# Designing a minibinder for a Caudoviricetes virion structural protein

Target, a virion structural protein from Caudoviricetes: MQRLARIKAEHLLMNQGLRKALDFYDRHAAAHTLYTRDFALNVVLTSHAMLNIESGPQVDINLLLASLFLRLPTSSDYNFKHTVDVTRSFFKQNPITGNGERVLAYILDQETEMRPVTDMGSVLHDAEILTFLIQPPSSIIEYVRGKTGHDVESSRLFLERIVVSQVMYTSLGRSMLRDLSASILIDLRS

Starting binder: KRISRSLYIAILFAKTFASLNDKSAILVARAARAIEQGNEEEAEKVLEELEEYLEEYFEEERRRE

Predicted structure:
Amino acid sequence: MQRLARIKAEHLLMNQGLRKALDFYDRHAAAHTLYTRDFALNVVLTSHAMLNIESGPQVDINLLLASLFLRLPTSSDYNFKHTVDVTRSFFKQNPITGNGERVLAYILDQETEMRPVTDMGSVLHDAEILTFLIQPPSSIIEYVRGKTGHDVESSRLFLERIVVSQVMYTSLGRSMLRDLSASILIDLRS
Amino acid sequence: KRISRSLYIAILFAKTFASLNDKSAILVARAARAIEQGNEEEAEKVLEELEEYLEEYFEEERRRE
Repeated sequence: MQRLARIKAEHLLMNQGLRKALDFYDRHAAAHTLYTRDFALNVVLTSHAMLNIESGPQVDINLLLASLFLRLPTSSDYNFKHTVDVTRSFFKQNPITGNGERVLAYILDQETEMRPVTDMGSVLHDAEILTFLIQPPSSIIEYVRGKTGHDVESSRLFLERIVVSQVMYTSLGRSMLRDLSASILIDLRS
Repeated sequence: KRISRSLYIAILFAKTFASLNDKSAILVARAARAIEQGNEEEAEKVLEELEEYLEEYFEEERRRE
């Protein structure tokens, strides 16, 4: 994790709601090669940064909680439905931490056939995509191989198409993907 | 070669500290300007300075408690 990202994470974790959620995450997360604890924290940090750059200084606890739980793996084979169920369980145990209905709405925005219906769902979407695309290229390629059954070369080409054609729902997200795309493509091709 | 991915991402997180105080805002502005000018060496130097300052700032804050 990058040094400034670590400093920001420690600062955000002074919030007891986020601290409780991270402790809950640590008790429930299975080992996963892509969706690690650091991945989840990077989604939290990226969504926080994107919100603050576009909308001014703030801490949106519901965005942070949705970012943390979105890719919580309940097994080595990530399952979105199980992640939603675990998130519901968190709010049953912690009913005054954040707003469970909003958090679930932001998470559910990510797996609909339609574009996100919430502003924070759009921020979360773009943050998770950016976090995914900047992971080590071998990790991303292997994840795609596992999901598709394609060989390495086909999986790389699929990822290159995603980088070029990925729809982003925030102005900043589109700008960031455009700015990073050349370096991401270089990494994938190496 | 423009700026590295790591610098691009570092400035993203650095910007979240601009509202902390005047010194943080000045360092963030200097880093952002260096990146706009394509000056990776200056950007890295300023971000390192910001990192050291923030670590000291938050360490002192904990000692007050």

Every structure and outcome here is a model's prediction, not an experimental measurement.

## Mutant 1

Q: Would R5Q/Y8G/L47M make the starting binder, our initial reference, stronger or weaker in prediction?

A: Far weaker, with no reliable placement on the target. In the reference, helix 1 residue R5 forms a salt bridge with target D187 and hydrogen-bonds to target S183. Binder Y8 rests on target M176, D179 and L180. Losing that charge and ring probably matters more than changing L47, which only grazes the target.

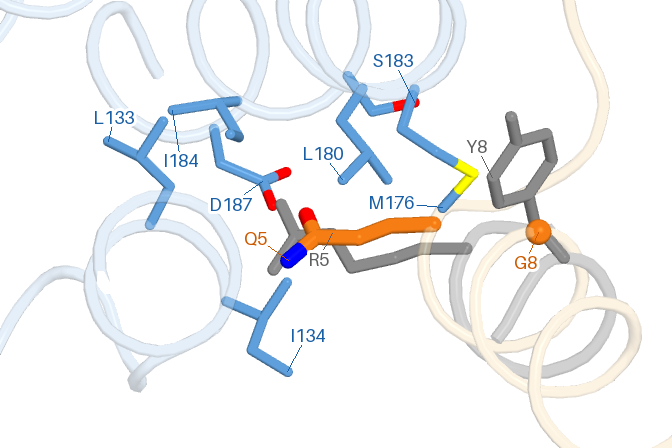
R5Q and Y8G near target M176, L180, S183 and D187, with old side chains gray, new ones orange and target residues blue. In every panel, a dashed line is a polar contact in that particular model; the text follows the consensus of the predictions, so the two can differ.

## Mutant 2

Q: Which way does predicted affinity move with L12Y/A14G/L50A?

A: Sharply downward, and the complex cannot be modelled with confidence. Binder L12 normally sits against target A49, I53 and M176, where tyrosine may be too bulky. Glycine may also destabilize helix 1, while L50A shortens a helix 3 side chain touching target L4.

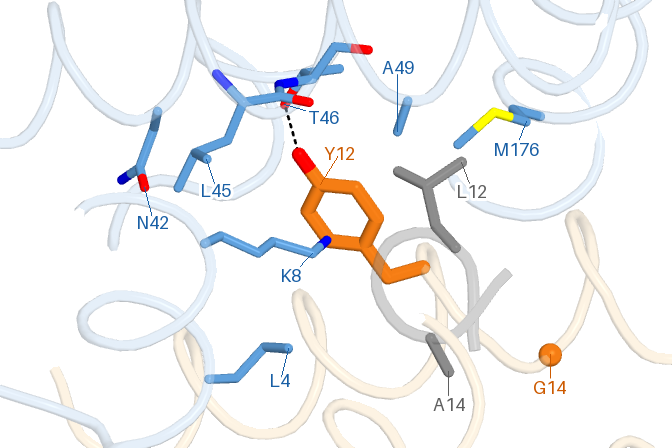
L12Y and A14G near target L4, A49 and M176.

## Mutant 3

Q: What is expected to happen to binding with R5K/Y8W/E55D?

A: It decreases. Binder K5 keeps the salt bridge to target D187 but lacks arginine's hydrogen bonds to S183, although the binder's I3 backbone picks one up. W8 covers the same patch as tyrosine without hydrogen-bonding to target D179. The shorter D55 still pairs with target R3 but no longer reaches I7. These small losses may add up.

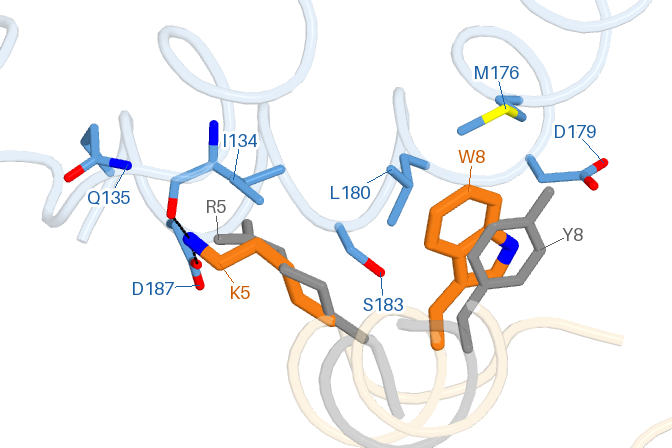
R5K and Y8W near target I134, D179, S183 and D187.

## Mutant 4

Q: Is S6T/E51Q/E55L tolerated without loss of predicted affinity?

A: No, much is lost, and no dependable binding mode emerges. Binder S6 has no steady target contact, but E51 and E55 on helix 3 both form salt bridges with target R3. Neutralizing the pair is the likely cause.

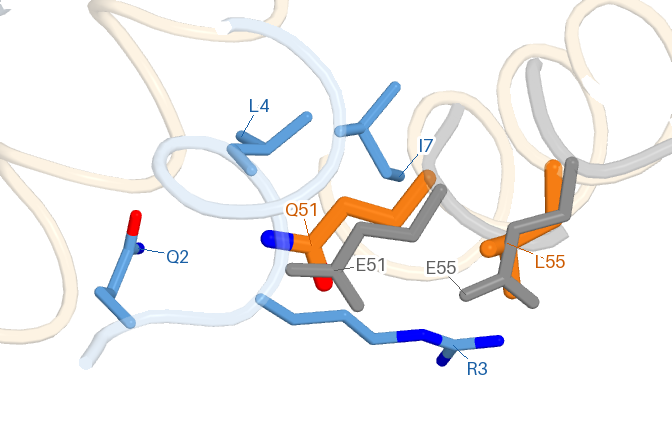
E51Q and E55L, overlaid on the reference pose, near target R3, L4 and I7.

## Mutant 5

Q: Would R5T/Y8S/L12V loosen the modelled grip on the target?

A: Yes, greatly. All three helix 1 side chains shrink. T5 retains only target I134, S8 only L180, and V12 only M176. The bonds to target S183, D187 and D179 disappear, suggesting that this face needs longer side chains.

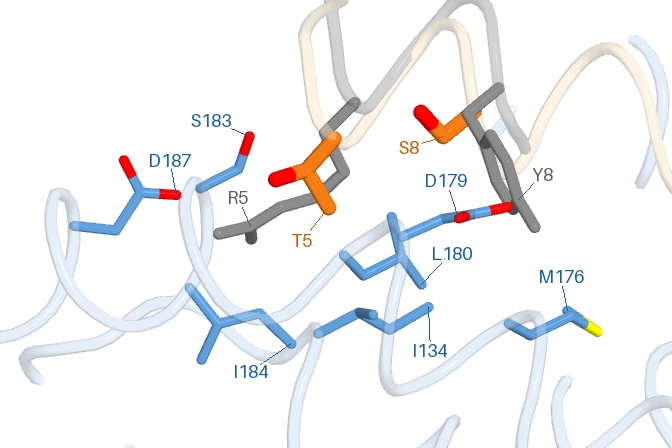
R5T and Y8S near target I134, D179, L180 and D187.

## Mutant 6

Q: Is predicted binding improved by R5K/I9M/E52D?

A: It appears so, and this mutant becomes the reference. Where binder I9 only brushes target I134, the longer, flexible M9 nestles against T46, I134 and M176. Binder K5 keeps target I134 and D187 while adding L180 and I184, and D52 gains a salt bridge with target R3. The binder's backbone also forms new hydrogen bonds with target S183 and Q2.

R5K was also in mutant 3, so it does not guarantee a gain. Fuller hydrophobic packing and the added salt bridge are both plausible contributors.

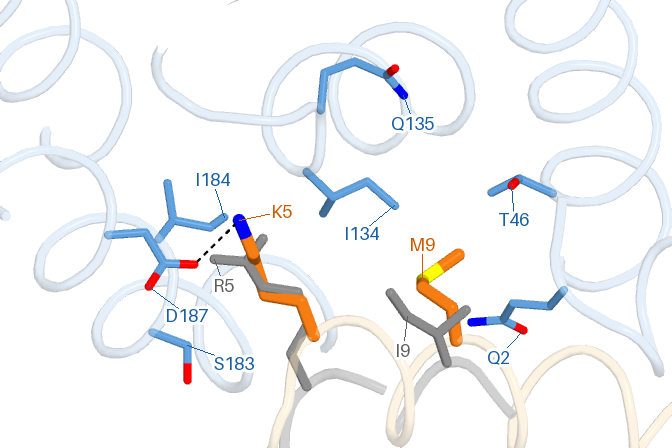
R5K and I9M near target T46, I134, I184 and D187.

## Mutant 7

Q: With M9F/F17M/E48D, would you expect a stronger or weaker binder?

A: Neither; the prediction is comparable, so the reference stays. Binder F9 keeps methionine's contacts and adds target L180. Nearer the end of helix 1, M17 keeps target K8 but gives up L4 and I7. Position 48 remains peripheral. The gains and losses may cancel.

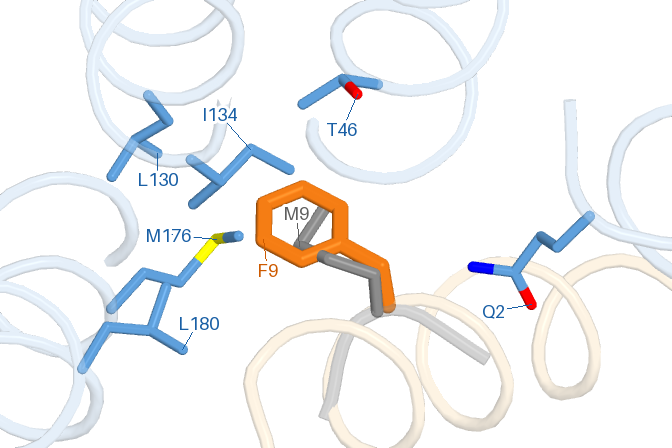
M9F near target T46, I134, M176 and L180.

## Mutant 8

Q: In which direction does F13L/E51S/E55K shift computed affinity?

A: Steeply downward. Binder L13 preserves the contacts with target A5 and L45, but S51 and K55 both lose their salt bridges to target R3 and hardly reach I7. Lysine also brings positive charge toward that arginine. Binder E48 pairs with R3 instead, apparently without making up the loss.

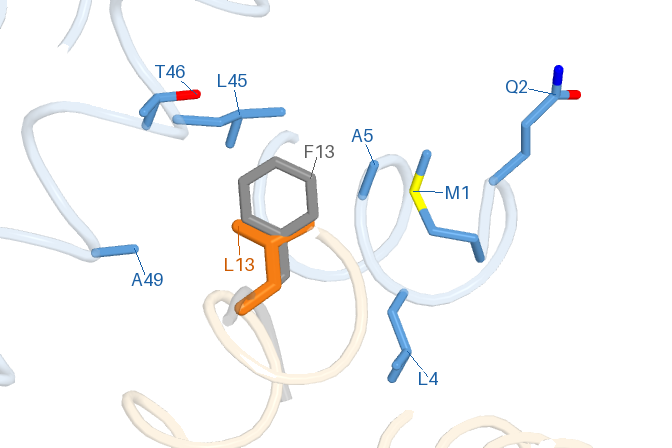
F13L near target A5, L45 and T46.

## Mutant 9

Q: Suppose we introduce R2N/E48D/D52K. What happens to predicted binding?

A: It stays about level, and the reference is kept. In the binder's opening loop, N2 only skims target A182 and S183, against which arginine rests. K52 loses the salt bridge to target R3, but D48 forms one. With binder E51 and E55 still present, the additional acid seems free to move.

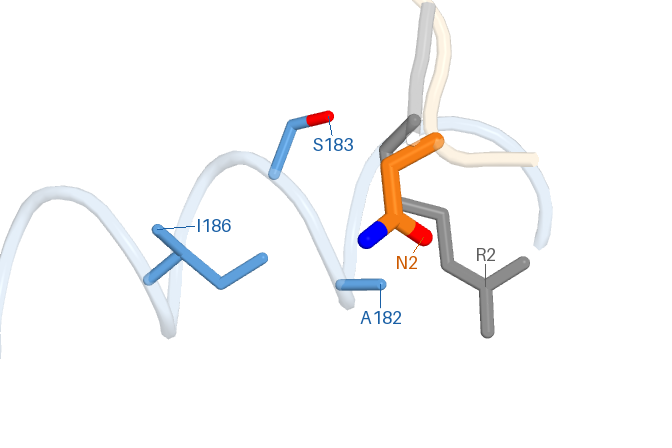
R2N near target A182, S183 and I186.

## Mutant 10

Q: Can the binder take I3Q/K5D/F17D and keep its predicted affinity?

A: No, affinity falls. Binder D5 puts a negative charge beside target D187, replacing attraction with likely repulsion, and loses target I134 and I184. Binder Q3 lacks the backbone hydrogen bond to target S183. D17 gains a salt bridge with target K8 but surrenders the ring's packing on L4 and I7.

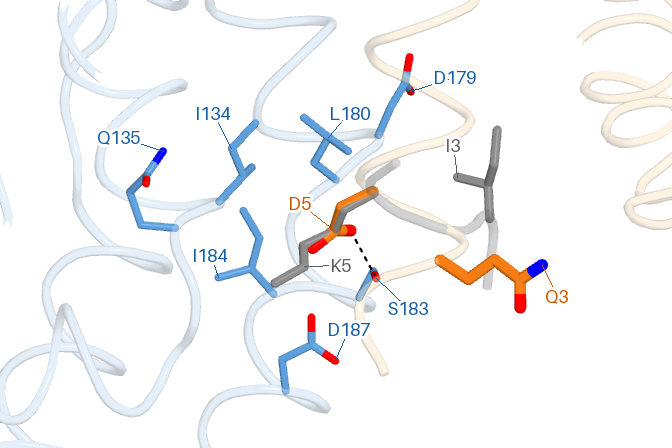
K5D and I3Q near target I134, S183, I184 and D187.

## Mutant 11

Q: Would the I3F/L50R/E55D mutant be expected to lose grip?

A: Yes, severely, and its position on the target becomes uncertain. In the reference, binder I3 binds target S183 through its backbone, L50 lightly touches target L4, and E55 engages target R3 and I7. Arginine at 50 could disturb the binder's own packing, and aspartate shortens the reach at 55, but the contacts do not settle the cause.

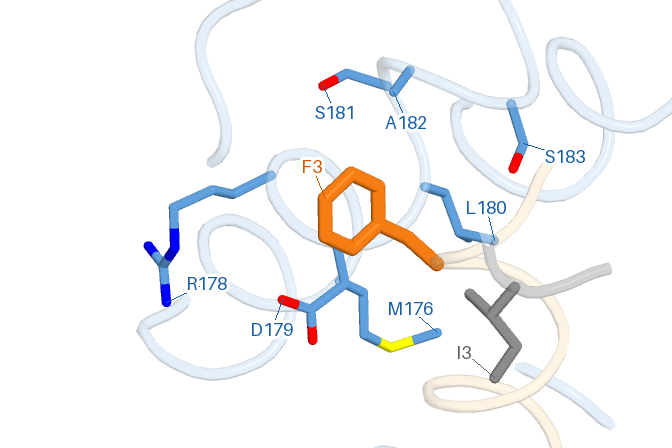
I3F, overlaid on the reference pose, near target D179, A182 and S183.

## Mutant 12

Q: Does K15V/T16S/E51L improve the binder's predicted affinity?

A: It appears not; binding worsens greatly. Binder V15 still touches target I53. S16 keeps the hydrogen bond to target K8 but, lacking threonine's methyl group, loses H48 and A49. L51 still lies against target R3 and L4, yet loses I7 and the salt bridge. As in mutant 8, a new bridge from binder E48 seems a poor substitute.

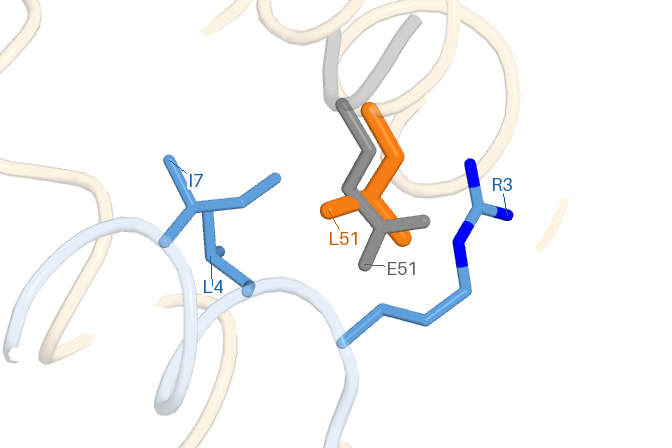
E51L near target R3, L4 and I7.

## Mutant 13

Q: Is Y8E/D52T/E55V predicted to give a stronger or weaker binder?

A: Much weaker, with no trustworthy docked structure. Binder Y8 donates a hydrogen bond to target D179 and covers M176 and L180, whereas glutamate would probably repel the aspartate and suit the hydrophobic pair poorly. The other mutations remove two acids that pair with target R3.

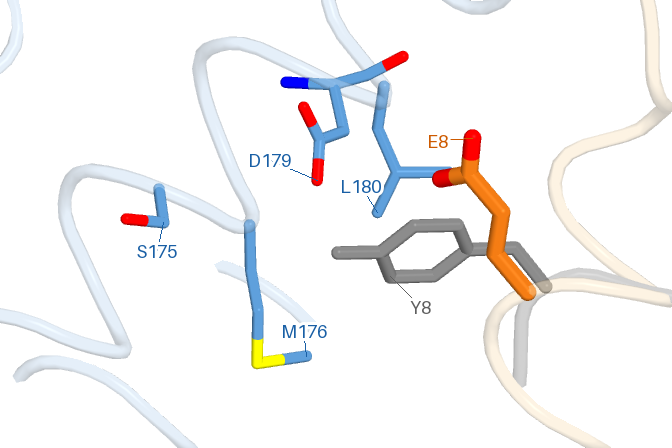
Y8E, overlaid on the reference pose, near target M176, D179 and L180.

## Mutant 14

Q: Where does modelled affinity go with R2Q/S6E/F17Y?

A: Essentially nowhere, so the reference stands. Binder Q2 makes only glancing contact, while E6 preserves the backbone hydrogen bond to the target's own Q2. Binder Y17 keeps target K8 but loses L4 and I7, as binder F13 picks up L4 and T46. These positions appear to allow some variation.

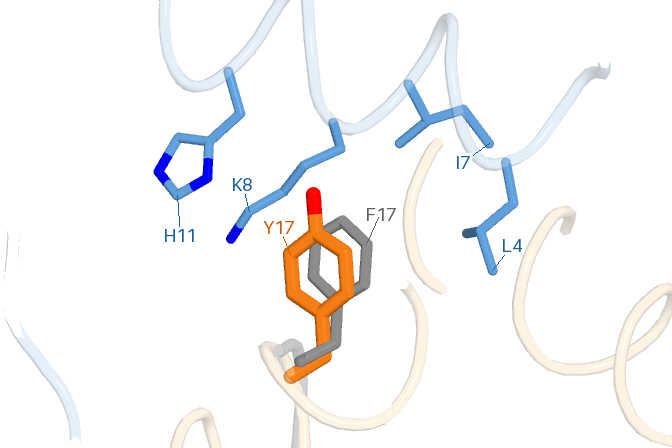
F17Y near target L4, I7 and K8.

## Mutant 15

Q: If we make F13Y/F58V/E65Q, what is predicted for binding?

A: It increases, and this mutant becomes the reference. Binder Y13 retains target A5 and L45 and adds both packing and a hydrogen bond with T46. V58 trades target I7 for E10 while keeping H11, and the terminal Q65 only grazes the target. Binder F17 shifts from target L4 to H11, and binder E61 meets target M14. The tyrosine hydroxyl is an appealing explanation, but no mutant tests it alone.

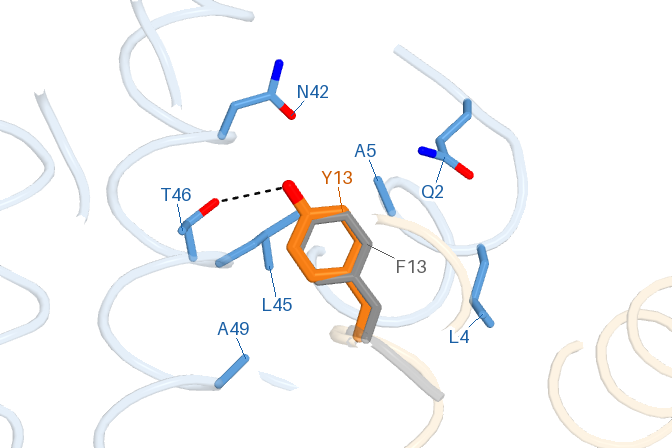
F13Y near target A5, L45 and T46.

## What the target wants

The best design is mutant 15, which carries R5K/I9M/F13Y/E52D/F58V/E65Q and is predicted to bind better than the start, with a confidently modelled interface.

Final binder: KRISKSLYMAILYAKTFASLNDKSAILVARAARAIEQGNEEEAEKVLEELEDYLEEYVEEERRRQ

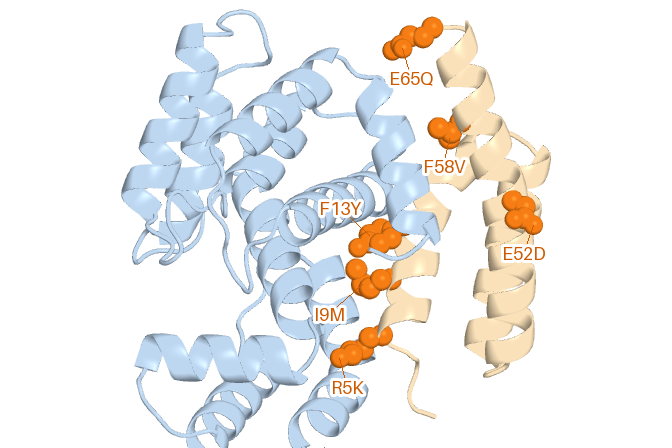
The final complex, with the target pale blue, the binder pale orange and side chains that differ from the start as orange spheres.

Because mutations always come in groups, preferences at single positions are inferences. On helix 1, the predictions favor a long, positive side chain at 5 for target D187, and tyrosine at 8 to cover target M176 and L180 while bonding to D179. They favor methionine or phenylalanine at 9, against target T46, I134 and M176, and leucine at 12. Tyrosine at 13 reaches target T46, and threonine at 16 combines packing with a hydrogen bond to target K8.

On helix 3, they favor glutamates at 51 and 55, which pair with target R3 and lie against I7. Binder positions 2, 6, 48 and 52 look more forgiving, and 17 accepts methionine or tyrosine.

The predictions argue against acids at binder positions 5 and 8, small side chains at 5, 8 and 12, and replacing L50. Every mutant that alters Y8, L12, E51 or E55 is predicted to bind more weakly, even when the substitution looks conservative.